The surface this binder covers is made mostly of loops, where exposed aromatic rings lie among arginines, asparagines and glycines, with a few side chains reaching in from strands and a helix. It belongs to the target, an NADH:ubiquinone oxidoreductase intermediate-associated protein 30 domain-containing protein from Bacteroidota.

Target sequence: MNYLFGIIILTTLMNRQILFDFNKNADIQGWKIVDDAVMGGISSGSFKLSPDGHGVFEGAVSLENNGGFSLVRYPFDKMKTNKDSKIIIKLKGDGKKYQLRIKDNSSNYYWYISSFATSGDWQEIEIPLQDMYPSFRGRKMDLPNFSKNYIEEIAFLIGNKKAEKFKLIIDKIELN

Starting minibinder, 63 residues: MSKDLKEAFNLHLEKYLDQQFKKYGLPVGDYYDELSEEDKKRADELIDEGMEIAAEKIARELQ

The binder has two helices joined by a loop. Helix 1 runs past target S107, Y109, F136 and R137, the loop reaches target M39, N66, R101 and K161, and helix 2 faces target R139. Every structure and binding outcome here comes from computation, and none has been measured. Each trial makes replacements in the running best, the most favorable binder so far.

Trial 1 makes K3F and G25L, which weaken predicted binding to the target. Binder K3 only grazes target S107, as binder G25 does target N66, and the variant cannot be placed reliably. Losing a flexible loop glycine or exposing an aromatic ring may be responsible. The starting design stays.

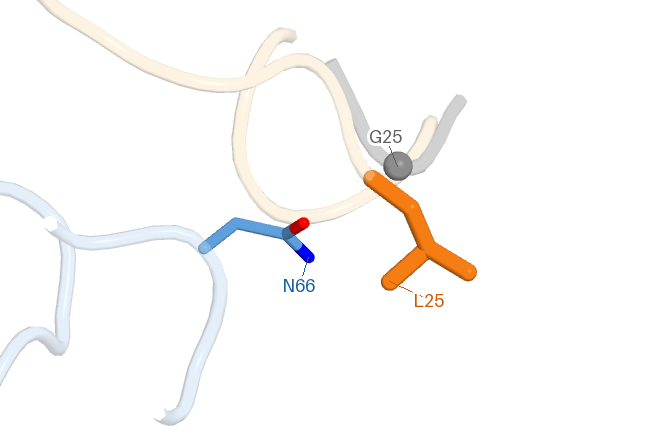
G25L beside target N66, with the old side chain in gray, the new one in orange and the target in blue. The close-ups each come from a single predicted structure, whose polar contacts are dashed; the text counts only contacts that most of the models share.

In trial 2, K3R and N10S raise the predicted affinity. Near the start of helix 1, R3 hydrogen-bonds to target N105 and forms a salt bridge with target E152, plausibly because arginine's broad guanidinium group can span partners that lysine misses. Binder S10 keeps the asparagine's hydrogen bond to the target S107 backbone and its packing on target Y109, and adds a bond to the Y109 backbone. Either replacement could supply the gain, and both are carried forward.

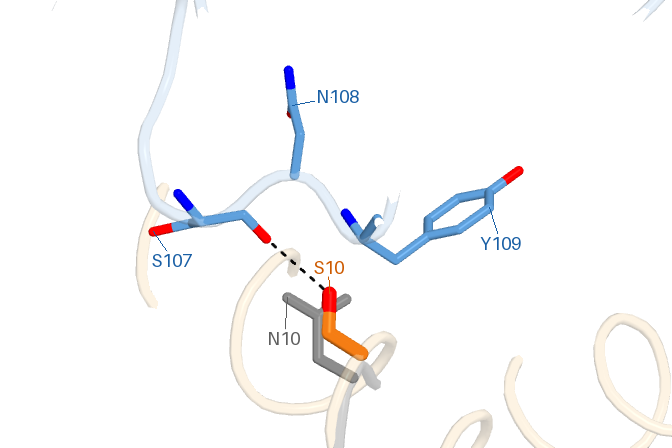
N10S with target S107, N108 and Y109.

Trial 3 assesses Y31D and D48L; the binder is predicted to underperform the running best by a wide margin. In the loop, D31 gains a salt bridge to target K161 but gives up the tyrosine's hydrogen bond to the target G67 backbone. In helix 2, leucine cannot keep the salt bridge to target R139, and binder I47 also loses its packing on that arginine. The new charge pair apparently does not repay these losses.

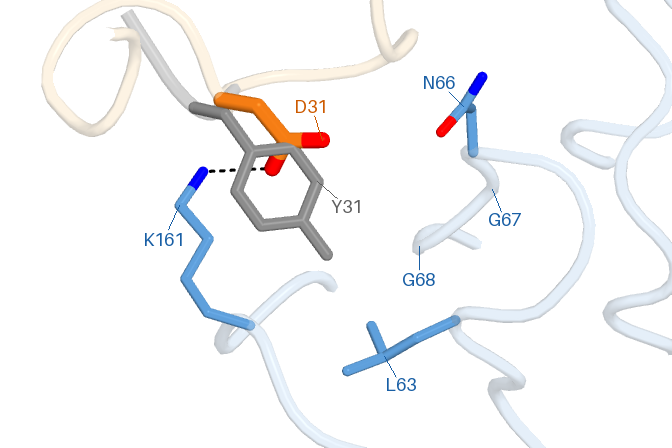
Y31D with target N66, G67, G68 and K161.

With E14Y, D30I, D44R and I47L in trial 4, the binder's computed hold loosens greatly, and no dependable complex emerges. In the running best, E14, D30 and D44 pair with target R137, R101 and R139, respectively, while I47 rests against target F136 and R139. Removing acids and adding a positive charge probably suits this arginine-rich surface poorly.

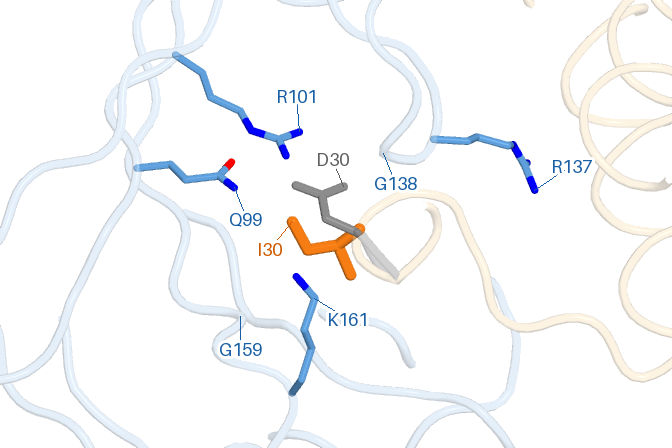
D30I, with the variant laid onto the earlier design's pose, near target Q99, R101, G138 and K161.

With E7K and K15E in place in trial 5, the target is predicted to be engaged about as well as by the running best. In helix 1, E7 hydrogen-bonds to target S107, whereas K7 merely brushes it, and position 15 makes no lasting contact in either form. Binder Y31 gains packing on target G68. The lost hydrogen bond seems dispensable here, but neither replacement is kept.

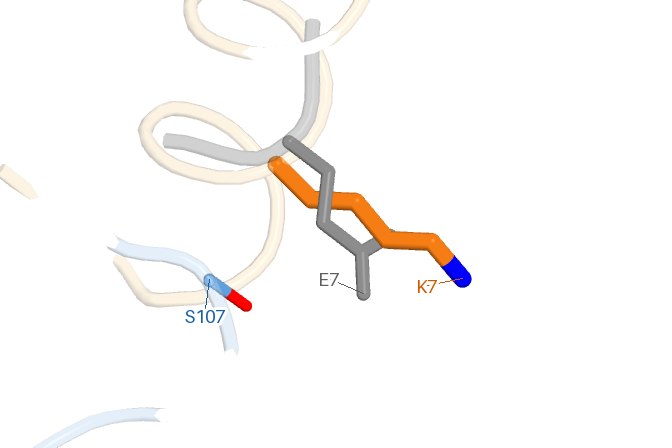
E7K beside target S107.

Trial 6 pairs E7K with L46I, which together weaken modelled binding. K7 again gives up the hydrogen bond to target S107, while position 46 in helix 2 has no stable target contact before or after. Comparison with trial 5 casts suspicion on L46I. The contacts offer no explanation, although beta-branched isoleucine generally favors a helix less than leucine does.

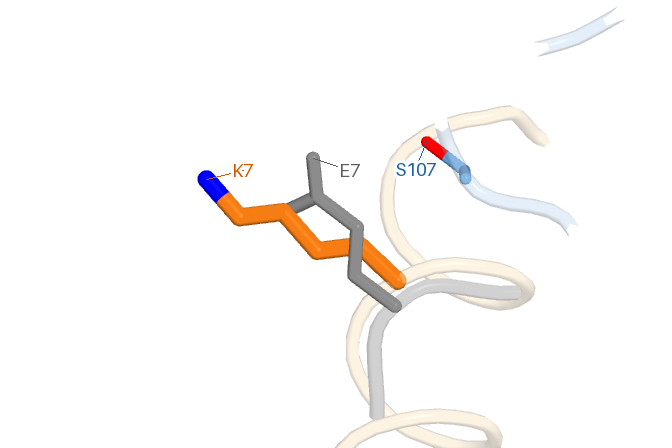
The E7K replacement and target S107.

In trial 7, K6F and L13M sharply lower the expected affinity and leave the binder's placement uncertain. In helix 1 of the running best, K6 lies against target S107 and hydrogen-bonds to target N108, and L13 nestles against target Y109 and F136. Phenylalanine lacks the lysine's donor group, and flexible methionine may fit the rings less snugly, but their effects cannot be separated.

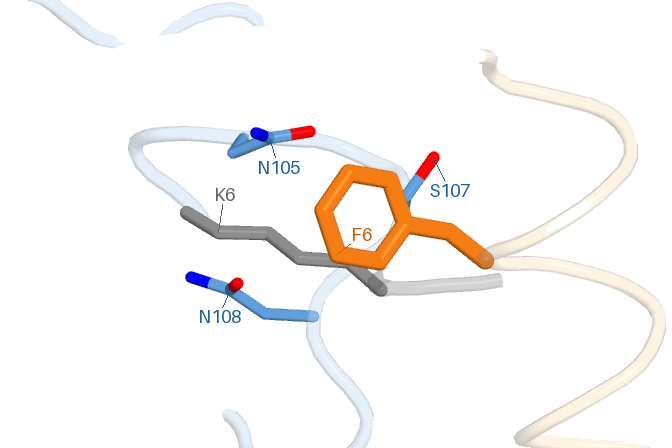
K6F with target N105, S107 and N108.

Trial 8 assesses R3Y, L17F, G29Q and Y31A; the modelled binder falls far short of the running best and finds no convincing position. The replacements remove the arginine that pairs with target E152 and the ring that lies against target K161. They also add bulk at binder position 17, against target F136 and R137, and at a loop glycine close to target F69. Both lost contacts and crowding are plausible causes.

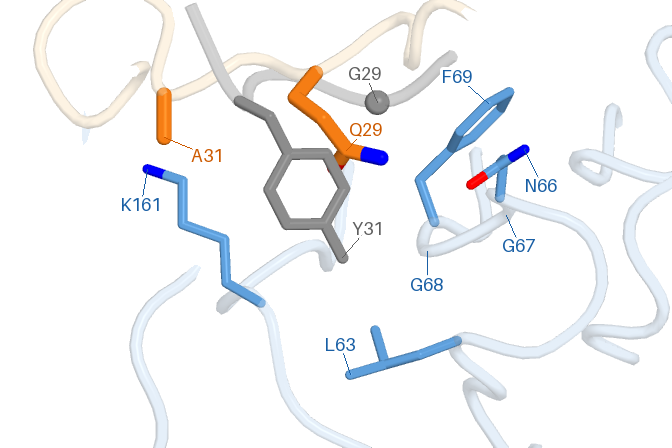
Y31A and G29Q, with the variant laid onto the earlier design's pose, near target N66, G67, F69 and K161.

With F9M and P27R in trial 9, the predicted hold on the target loosens. M9 packs against target Y109, as the phenylalanine does. Where P27 only skims target N66, R27 packs on target L63 and N66 and hydrogen-bonds to the backbone at target L63 and G67, and binder Y31 gains contacts too. These gains do not explain the decline, which may reflect the loss of an aromatic ring or of proline's rigidity.

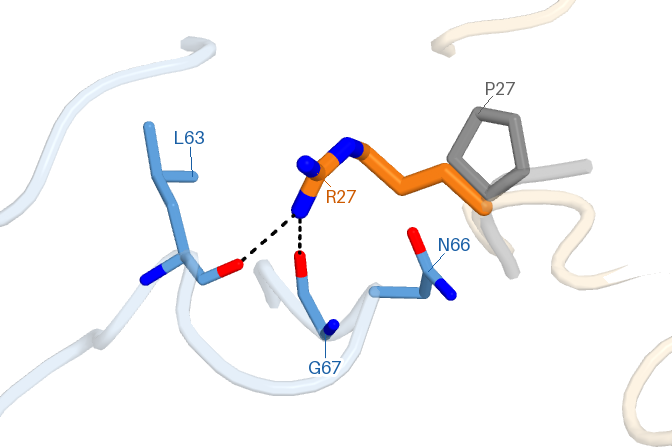
P27R with target L63, N66 and G67.

With R3K and L17N in place in trial 10, the target is predicted to be engaged less well than by the running best. Lysine keeps the charge but loses the bonds to target N105 and E152. Polar N17 still touches target R137 but leaves target F136, as does binder E14, and binder K6 stops packing on target S107. The result fits a preference for arginine at position 3, a nonpolar side chain at 17, or both.

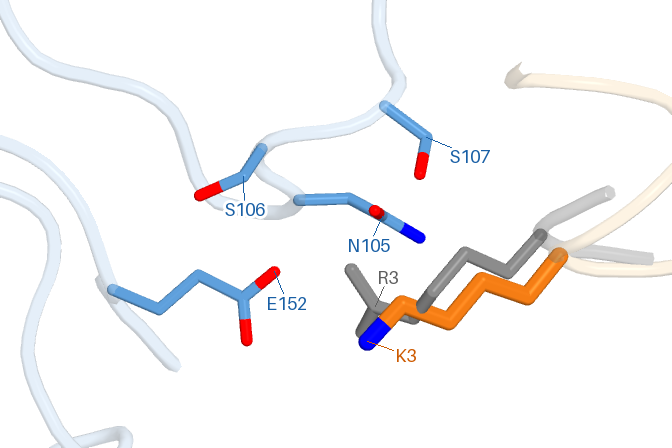
R3K with target N105, S107 and E152.

Trial 11 makes K6Y and Y31K, which weaken computed binding. Y6 packs against target N105 and N108 without the lysine's hydrogen bond. K31 keeps the bond to the target G67 backbone but exchanges target K161 for target M39 and the R137 backbone. The loop seems to shift unfavorably, since binder F21, V28 and D30 lose contacts with target R137, N66 and Q99, respectively, although D30 gains packing on target R137.

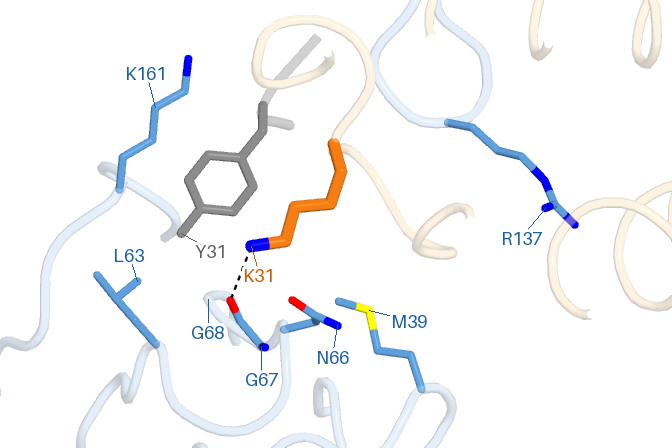
Y31K with target M39, G67, R137 and K161.

In trial 12, L17V and E34A raise the modelled affinity. The smaller V17 stays against target F136 while letting go of target R137, and A34 in the loop packs on target K161 as the glutamate does. Binder E14 loses its salt bridge to target R137, binder F21 its packing there, and binder D30 its packing on target G138. These losses do not account for the improvement, though smaller side chains may let the surfaces settle with less strain. Both replacements are carried forward.

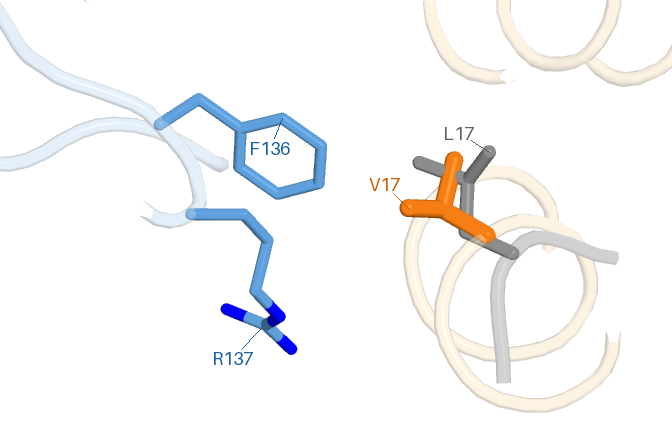
L17V with target F136 and R137.

Trial 13 assesses D30E and D44M; the binder is expected to underperform the running best. The longer E30 keeps the salt bridge to target R101 and reaches target L157, but loses hydrogen bonds to target Q99 and K161. M44 meets target R139 through packing and a backbone hydrogen bond in place of a salt bridge. The length of the acid at position 30, or the charge at 44, may therefore matter.

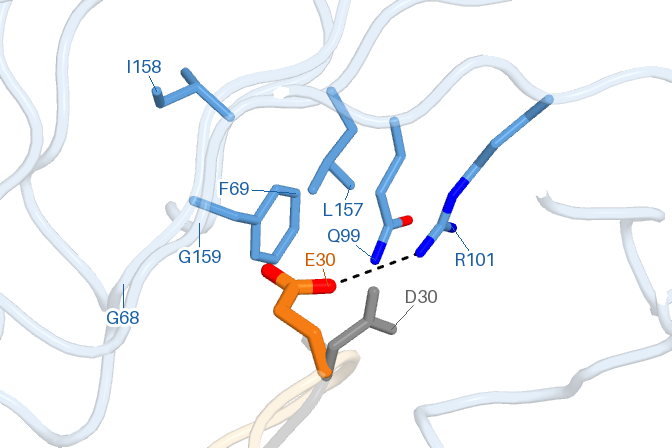
D30E with target Q99, R101 and L157.

With F9Y, E14D, Y32F and I47M in trial 14, the predicted hold loosens markedly, and the bound arrangement is unresolved. In the running best, F9 covers target Y109, E14 and I47 touch target F136, and Y32 lies over target G138 and R139. Each replacement looks conservative, but together they may disturb too much close packing.

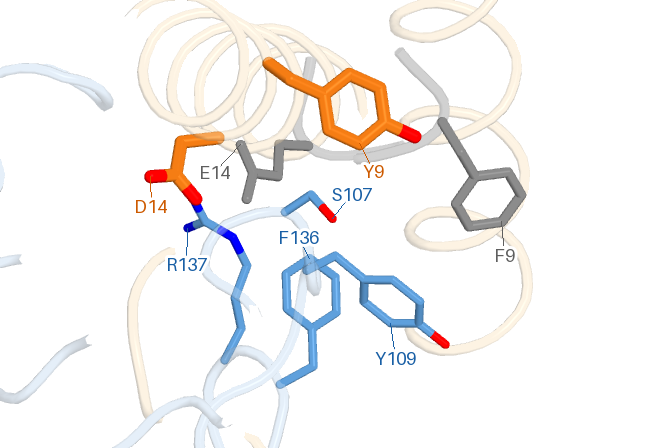
E14D and F9Y with target Y109, F136 and R137.

With E14N, V28T, E49R and M51L in place in trial 15, the target is predicted to be engaged better than by the running best. N14 keeps the packing on target F136 and adds a hydrogen bond to target R137, which its neutral amide is equipped to accept. T28 retains target M39 but loses target F69 and the backbone bond with target N66. In helix 2, L51 takes over the methionine's contact with target Y109, and position 49 still has no steady partner.

Elsewhere, binder K6 and E7 regain hydrogen bonds to target N108 and S107, while binder S10 loses its bonds to the target backbone and binder D30 its bond to target Q99. No single replacement can claim this mixed exchange, and all are carried forward.

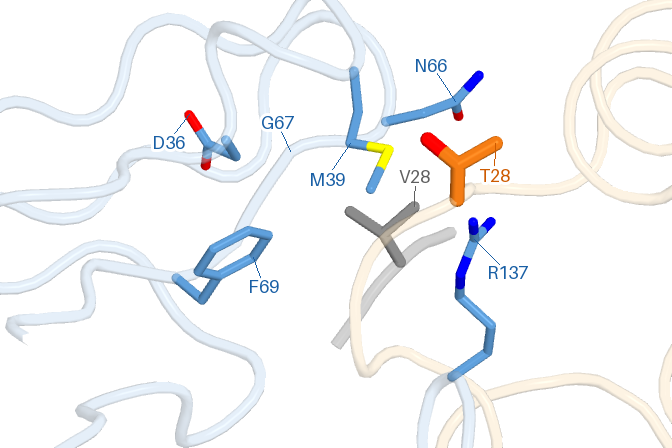
V28T with target M39, N66 and F69.

Trial 16 makes K6M and E7K, which leave predicted binding essentially unchanged. The hydrogen bonds to target N108 and S107 disappear, but M6 lies against target N105, S107 and N108, and K7 still packs on target S107. Packing may compensate for polar bonds along this part of helix 1. The running best stays as it is.

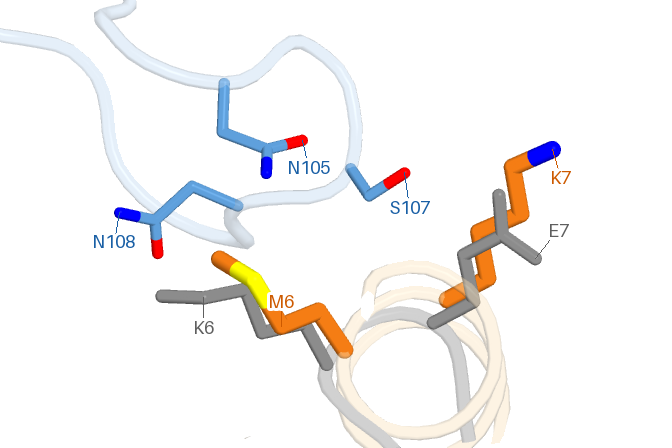
K6M and E7K with target N105, S107 and N108.

In trial 17, K6S, E7L, V17D and L51Y greatly lower the computed affinity, and the variant has no trustworthy placement. Beyond removing the side chains that bond to target N108 and S107, they put a charge where valine meets target F136 and a bulky ring where leucine meets target Y109. Trial 16 shows some tolerance at binder positions 6 and 7, so V17D and L51Y are the likelier causes, though neither is isolated.

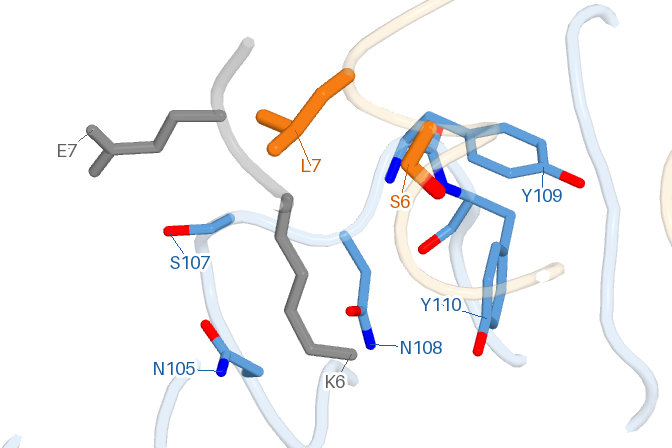
K6S and E7L with target N105, S107, N108 and Y109.

Trial 18 assesses R3H and N14M; the binder is predicted to underperform the running best. The shorter, mostly neutral H3 hydrogen-bonds to target S107 instead of engaging target N105 and E152. M14 packs on target Y109 and F136 but drops the bond to target R137. Binder S10 and D30 recover hydrogen bonds while binder K6 and E7 lose theirs. As in trial 10, loss of the arginine's contacts is a plausible contributor.

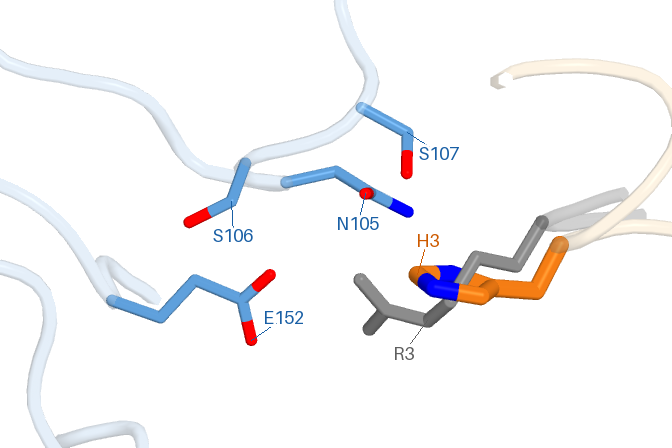
R3H with target N105, S107 and E152.

The best design overall is that of trial 15, which carries K3R, N10S, E14N, L17V, V28T, E34A, E49R and M51L. It is predicted to bind far better than the starting design, and its interface is modelled with confidence.

Final sequence: MSRDLKEAFSLHLNKYVDQQFKKYGLPTGDYYDALSEEDKKRADELIDRGLEIAAEKIARELQ

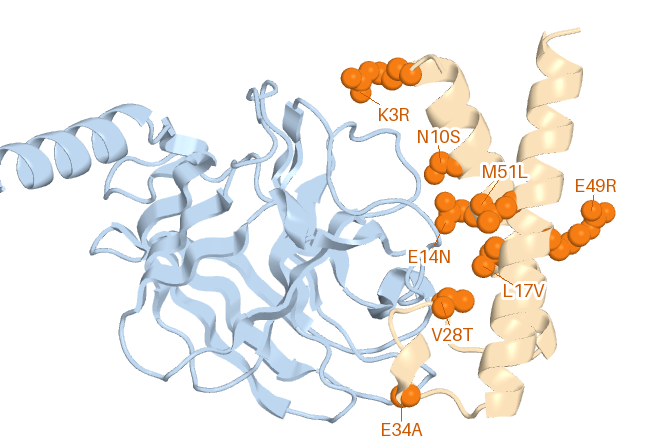
The whole final complex, with the target in pale blue, the binder in pale orange and the side chains that differ from the start as orange spheres.

Because the replacements always come in groups, the preferences at single positions remain inferences. The predictions favor a binder that covers target Y109 and F136 with a nonpolar patch, here F9, L13, V17, I47 and L51, with a small serine alongside at position 10. Around that patch they favor acids facing the target's arginines: binder D18 at target R137, binder D30 at target R101, and binder D44 and D48 at target R139. They also favor an arginine at binder position 3 for target N105 and E152, an asparagine at 14 for target F136 and R137, and tyrosines at 31 and 32 against the target's glycine-containing loops. Binder positions 6 and 7 allow some variation, and alanine suffices at 34.

The predictions disfavor designs that strip the acids from binder positions 30, 44 or 48, replace R3 or Y31, put a polar or aromatic side chain at 17, or put an aromatic ring at 6. They also caution against altering several closely packed residues at once, even conservatively, and against assuming that added contacts mean a better fit to this target.